# Designing a minibinder for methenyltetrahydrofolate cyclohydrolase

The target is a methenyltetrahydrofolate cyclohydrolase from Eubacteriales, possibly a single domain of it.

Target sequence: MNQQGGFPPCTAQACMEILAYYNIDPSGKNAVVIGRSLVIGKPVAMMLLQKNATVTICHTKTKDMPSVTRRAEILIVAAGKSGVVGAEYVSPGQTVLDVGINFNDEGKMTGDVDFSAVEPIVGAITPVPGGVGTVTTSVLMAHVAEAARRALER

Starting binder: MEELKRRVEKIEEDKDKLTIERRMFLLMEIMEILAENAYKSLDYVELFERAFSTFRELARELGIEEDGNYNYLRLR

All structures and binding effects here are computed estimates, untested by experiment.

## Helix 2 and the C-terminal tail

The first step makes E21L, R22S and Y72R, and the model suggests that they leave affinity far below that of the baseline, which is the best design so far. In the starting binder, E21 rests against target K108 and M109 and hydrogen-bonds to the M109 backbone, while R22 meets target F103. In the tail, Y72 lies against target T134 and V135. The variant cannot be placed reliably on the target, and the three substitutions cannot be judged separately.

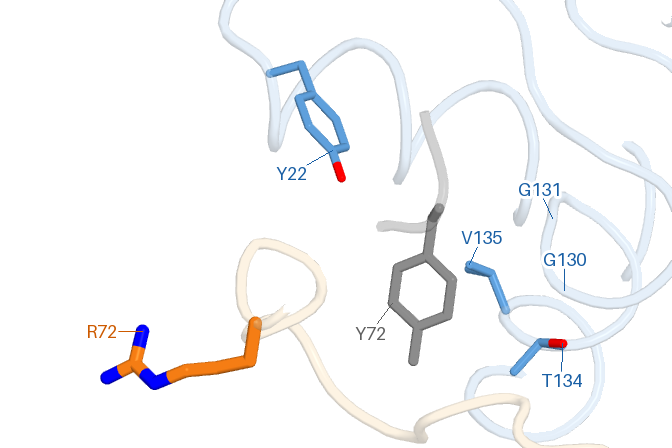
Y72R laid onto the earlier pose near target Y22, T134 and V135, with the old side chain gray, the new one orange and target residues blue. Only one of the repeated predictions is pictured each time, with dashes for its possible hydrogen bonds; some don't hold up in repeat predictions, and the text doesn't count them.

The next variant carries E9K, R74K and L75G, and its predicted binding is on par with the baseline's. Position 9, in helix 1, makes no lasting contact either way. K74 preserves the contact with target P127 and the hydrogen bond to I125, which joins two backbones and so needs no particular side chain. G75 gives up leucine's contact with target A124, and a few nearby contacts shift at no evident net cost. The baseline stays.

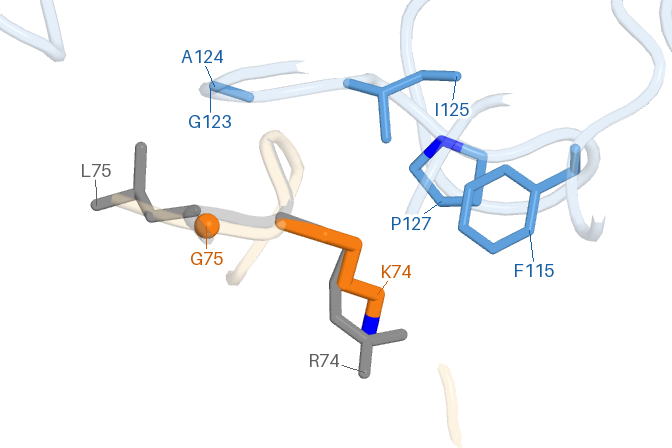
R74K and L75G with target F115, G123, A124, I125 and P127.

For E66Q, the prediction is essentially no change. Neither glutamate nor glutamine at this loop position engages the target steadily, which may be why removing the charge matters little. Farther along, binder R76 trades its contact with target V122 for a salt bridge with E119. The substitution is not kept.

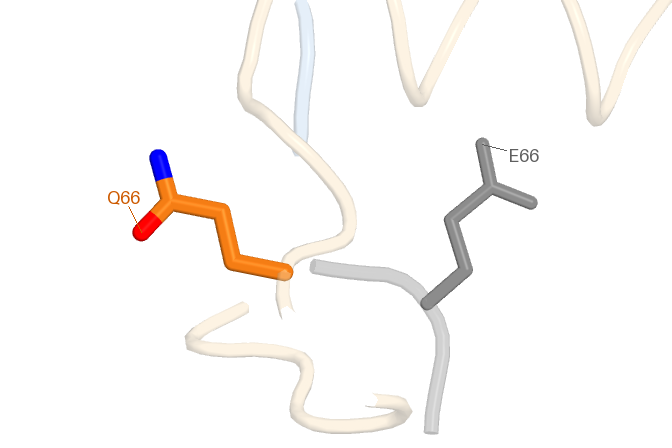
E66Q, with the old binder laid onto the new pose and no target residue close enough to draw.

The model suggests that E21R, V45S and R76K together leave affinity far lower than before, with no dependable pose. R21 puts a positive charge beside target K108. S45 puts a small polar group where valine in helix 3 meets the nonpolar target residues V144 and A148. K76 alters the tail's tip, which lies along target P120, V122 and G123. The first two look chemically unfavorable, though this step isolates neither.

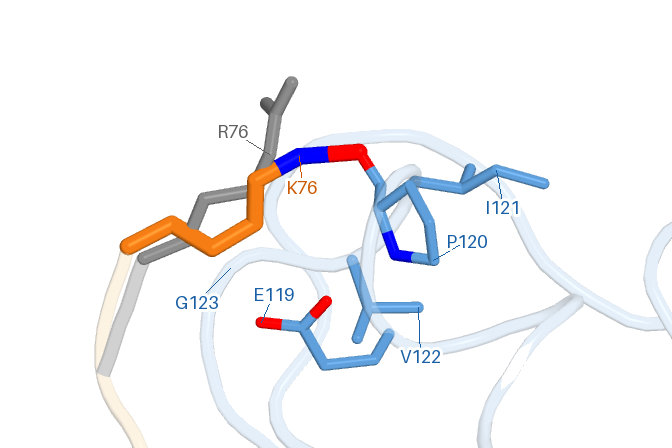
R76K with target residues E119 through G123.

With F55Y, E66R and L73E, predicted binding is weaker than the baseline's. Y55 still meets target T137, and position 66 remains out of contact. Binder L73, however, sits in a largely hydrophobic pocket formed by target I18, Y22, A124, I125 and T126, and E73 loses that footing. The pose shifts, and the backbone bond from binder R74 to target I125 disappears. The cost of burying a carboxylate is a plausible cause.

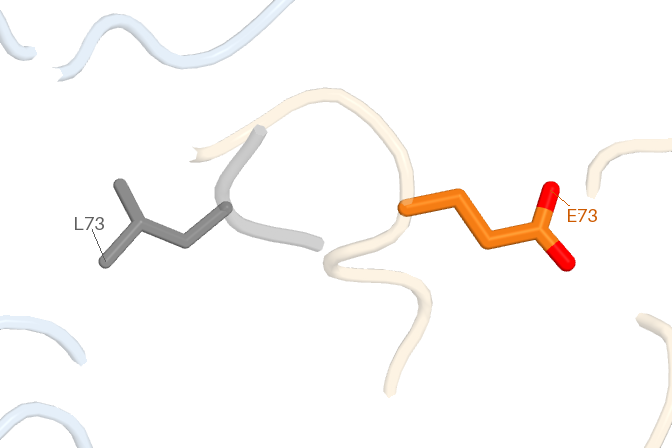
L73E, with the old binder laid onto the new pose and no target residue near enough to show.

## The helical face and the tail's tip

F25I alone is a large predicted regression from the baseline. F25, in helix 2, lies against target I101 and F103, and with isoleucine the model finds no convincing placement for the binder. Both side chains are hydrophobic, so the patch probably needs the reach and flat surface of the ring. Branching close to the backbone also makes isoleucine a more awkward fit in a helix.

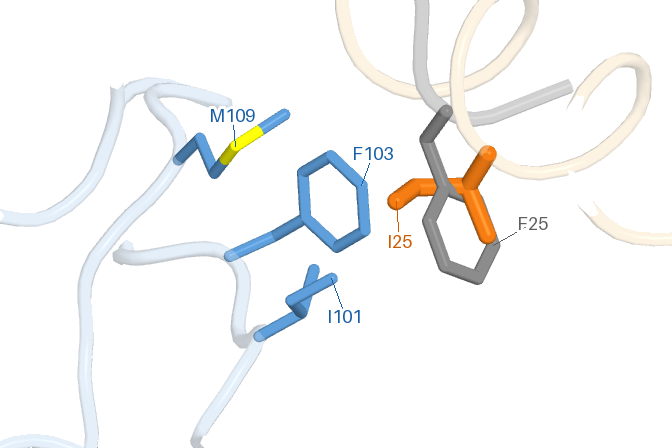
F25I with target I101, F103 and M109.

The model suggests that E21Q, Y39M and V45W leave affinity far lower, and the pose is again uncertain. Q21 retains glutamate's shape but lacks its charge near target K108. M39 replaces a ring that touches target G5, and W45 brings great bulk to the spot valine fills against target V144 and A148. Lost attraction or crowding could each contribute.

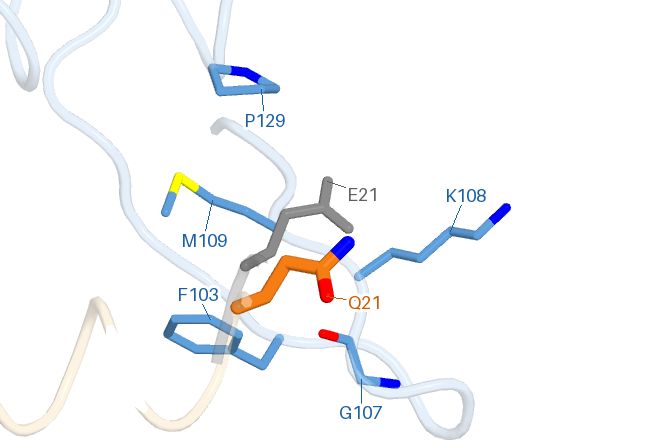
E21Q with target F103, G107, K108, M109 and P129.

The R76V variant is expected to bind about as well as the baseline. Valine loses the contacts with target P120 and V122, including the hydrogen bond to P120, but still touches G123 and pairs with its backbone. The main chain thus seems to matter more here than the long arginine side chain. R76 remains in the baseline.

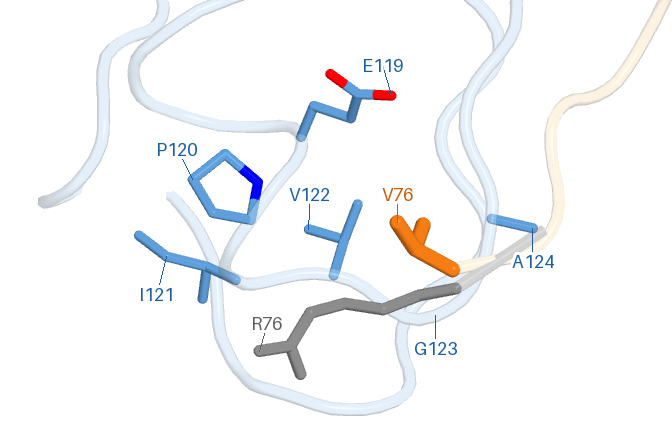
R76V with target residues E119 through A124.

F55Y, now on its own, is a predicted improvement and becomes the baseline. This helix 3 position lies against target T137 both before and after, so the contacts do not explain the gain. Tyrosine adds a hydroxyl near target threonines, a reasonable chemical match. The result also suggests that the earlier loss with F55Y, E66R and L73E arose from its partners.

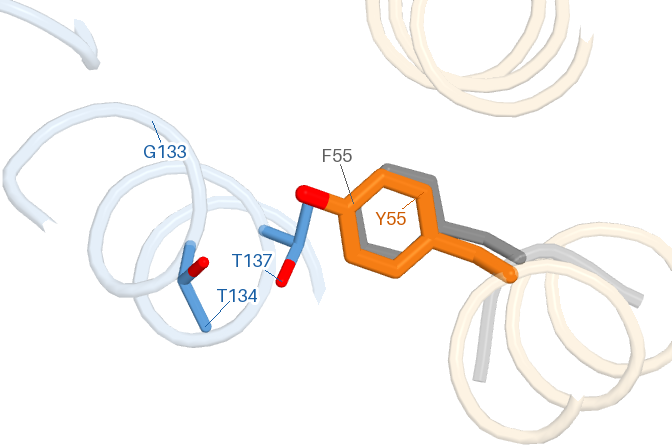
F55Y with target G133, T134 and T137.

## Around target K108 and Y22

The model suggests that E21K leaves affinity far lower than before. In the current baseline, binder E21 forms a salt bridge with target K108 as well as resting against K108 and M109. Lysine replaces that attraction with likely repulsion, and no reliable pose emerges. This single substitution shows how sensitive position 21 is, and it may help explain the earlier variants that also removed its acid.

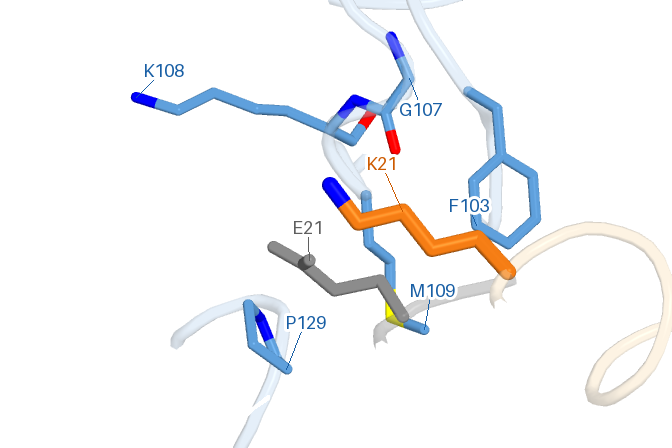
E21K with target F103, G107, K108, M109 and P129.

For Y70L, computed binding is level with the baseline's. Binder Y70 now only grazes target Y22, whereas L70 hydrogen-bonds to it through the backbone. That bond brings no clear benefit, and the ring appears dispensable here. The substitution is set aside.

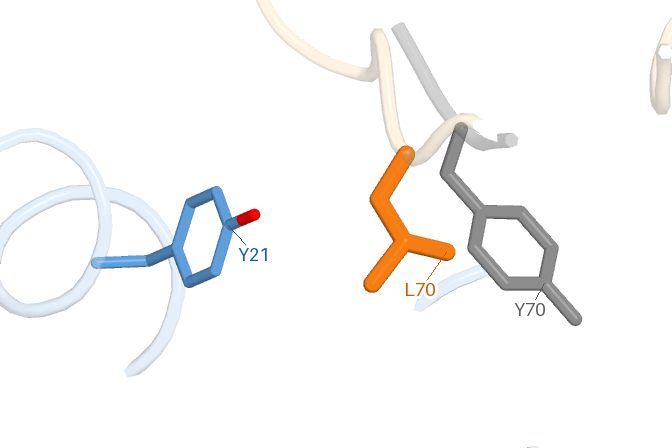
Y70L beside target Y21.

E36R, Y70F and L73M together are a predicted improvement, and all three are carried forward. In helix 2, R36 exchanges glutamate's hydrogen bond to the backbone of target M1 for contact with target F7, which binder A35 now also reaches. F70 only brushes target Y21 and Y22. M73 keeps leucine's pocket contacts, by now including target T95, as suits a flexible hydrophobic side chain. Binder L42 loses touch with target A148. The new contacts at F7 may supply the gain, but no substitution is tested alone.

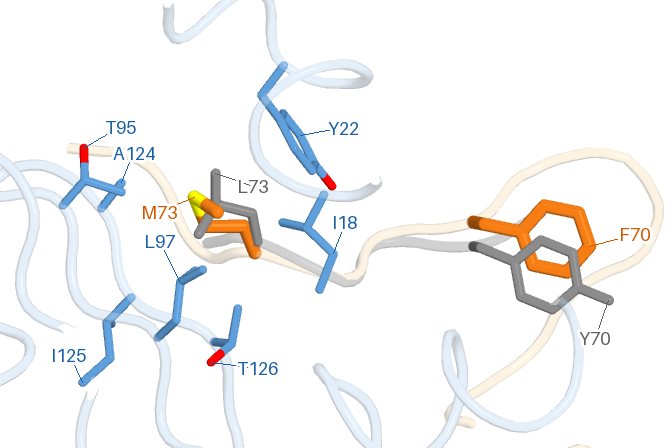
L73M and Y70F with target I18, Y22, T95, L97, A124, I125 and T126.

The model suggests that E21D, E49I and L75I raise affinity further, and this variant becomes the baseline. D21 stays against target K108 and M109, with a hydrogen bond to the M109 backbone in place of the salt bridge. A negative charge is therefore retained, although that particular ion pair seems optional. I49, like glutamate before it, only skims target M141, and I75 keeps contact with target Y22 while leaving A124. Elsewhere, binder L42 regains target A148, and binder Y55 now hydrogen-bonds to target T134. The credit belongs to the set as a whole.

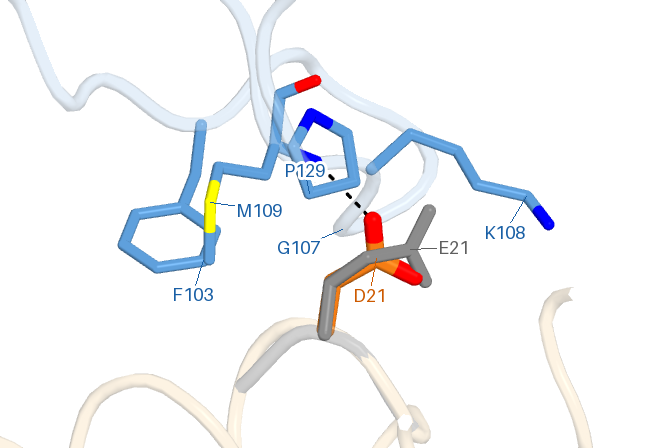
E21D with target F103, G107, K108, M109 and P129.

## Along helix 2

The variant with M28A, A35D and R76N has weaker predicted binding than the baseline. A28 loses methionine's contact with target G133 and only grazes L140. D35 leaves target F7 and sets a charge against L140, H143 and V144, a mostly nonpolar surface. N76 keeps the backbone pairing with target G123 and bonds to the backbones of E119 and V122. Binder R36 also loses F7, and Y55 loses its bond to T134. Since position 76 tolerates valine, the helix 2 substitutions are the likelier causes.

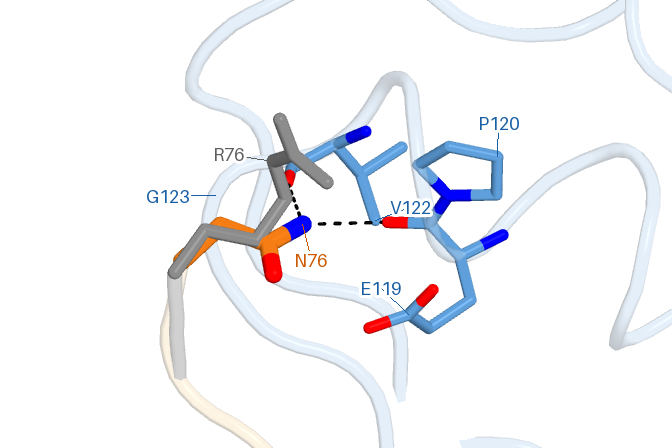
R76N with target E119, P120, V122 and G123.

M31I is a large predicted regression. Binder M31 reaches target T137, while the shorter, branched isoleucine meets L140 instead. The effect spreads: binder M28 leaves target G133, A35 leaves F7, and Y55 no longer bonds to T134. A new hydrogen bond from binder R36 to the F7 backbone does not compensate. Methionine's slender shape probably lets the helix settle properly against the target.

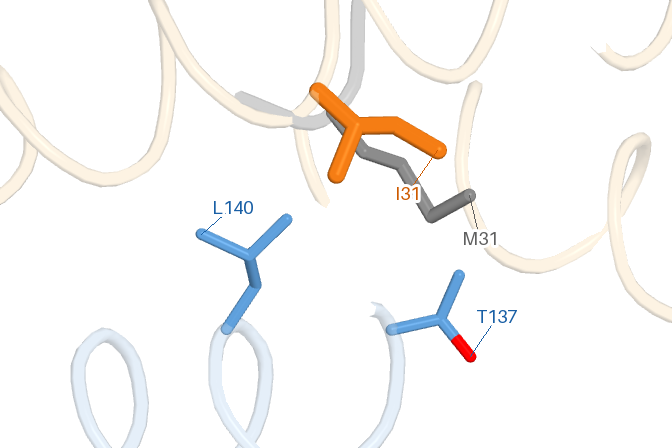
M31I with target T137 and L140.

The model suggests that T19Y, D21Y and F48K leave affinity far lower, with no trustworthy pose. Binder T19, in the loop before helix 2, touches target G107 and bonds to its backbone. Tyrosines at 19 and 21 could crowd that region, and the acid at 21 is gone. In helix 3, K48 puts a charge where phenylalanine covers target L140, M141 and V144. Any of these could be responsible.

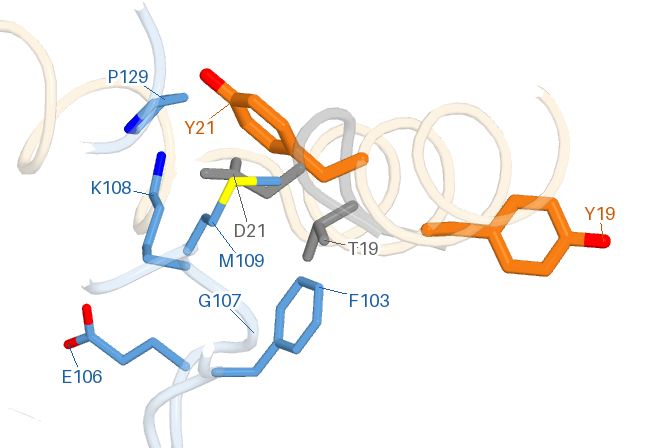
D21Y and T19Y laid onto the earlier pose, with target F103, E106, G107, K108, M109 and P129.

With M28E, R36H and R76K, computed binding falls below the baseline's. H36 still touches target F7, and K76 reproduces arginine's contacts with target P120 and G123. E28 meets target T137 instead of G133, and the bond between binder Y55 and target T134 is lost again. Position 28 is the likeliest cause, since both variants that replace its methionine fare worse, though neither isolates it.

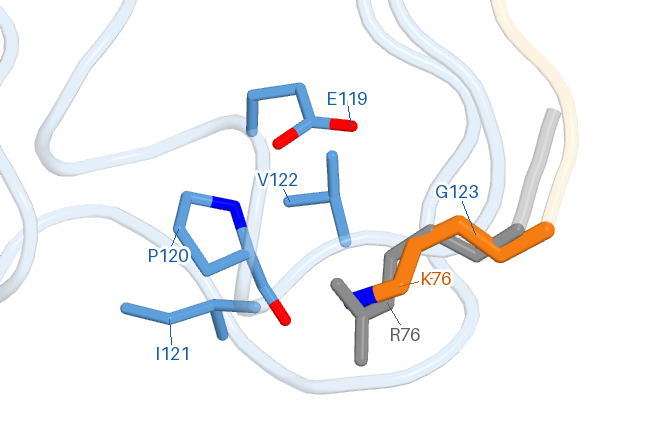
R76K with target E119, P120, I121, V122 and G123.

## The whole interface

The best design is the baseline established by E21D, E49I and L75I, which also carries F55Y, E36R, Y70F and L73M. It is predicted to bind far better than the starting binder, with a confidently modeled interface.

Final binder: MEELKRRVEKIEEDKDKLTIDRRMFLLMEIMEILARNAYKSLDYVELFIRAFSTYRELARELGIEEDGNFNYMRIR

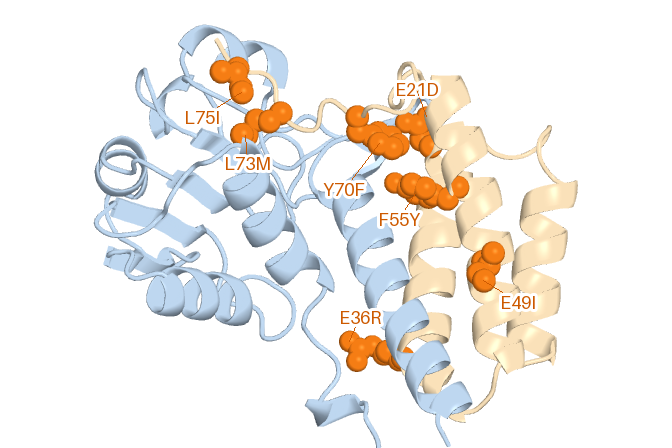
The final complex, with the target pale blue, the binder pale orange and side chains that differ from the start as orange spheres.

The predictions favor an acid, aspartate or glutamate, at binder position 21 beside target K108 and M109, and phenylalanine at 25 against target I101 and F103. They favor methionine at 31, probably also at 28, and tyrosine at 55 near target T134 and T137. The best design covers the target's L140 to A148 surface with nonpolar A35, L42, V45, F48 and F52, and reaches target F7 with A35 and R36, though none of these is tested individually.

In the tail, the predictions favor leucine or methionine at 73, in the pocket by target I18 and Y22, with backbone pairing to target I125 and G123. Side chains at 9, 66, 70 and 74 through 76 appear more forgiving. The clearest things to avoid are lysine at 21 and isoleucine at 25 or 31. Combined substitutions also argue against any loss of the acid at 21, charges at 28, 35, 48 or 73, and a polar or very bulky residue at 45.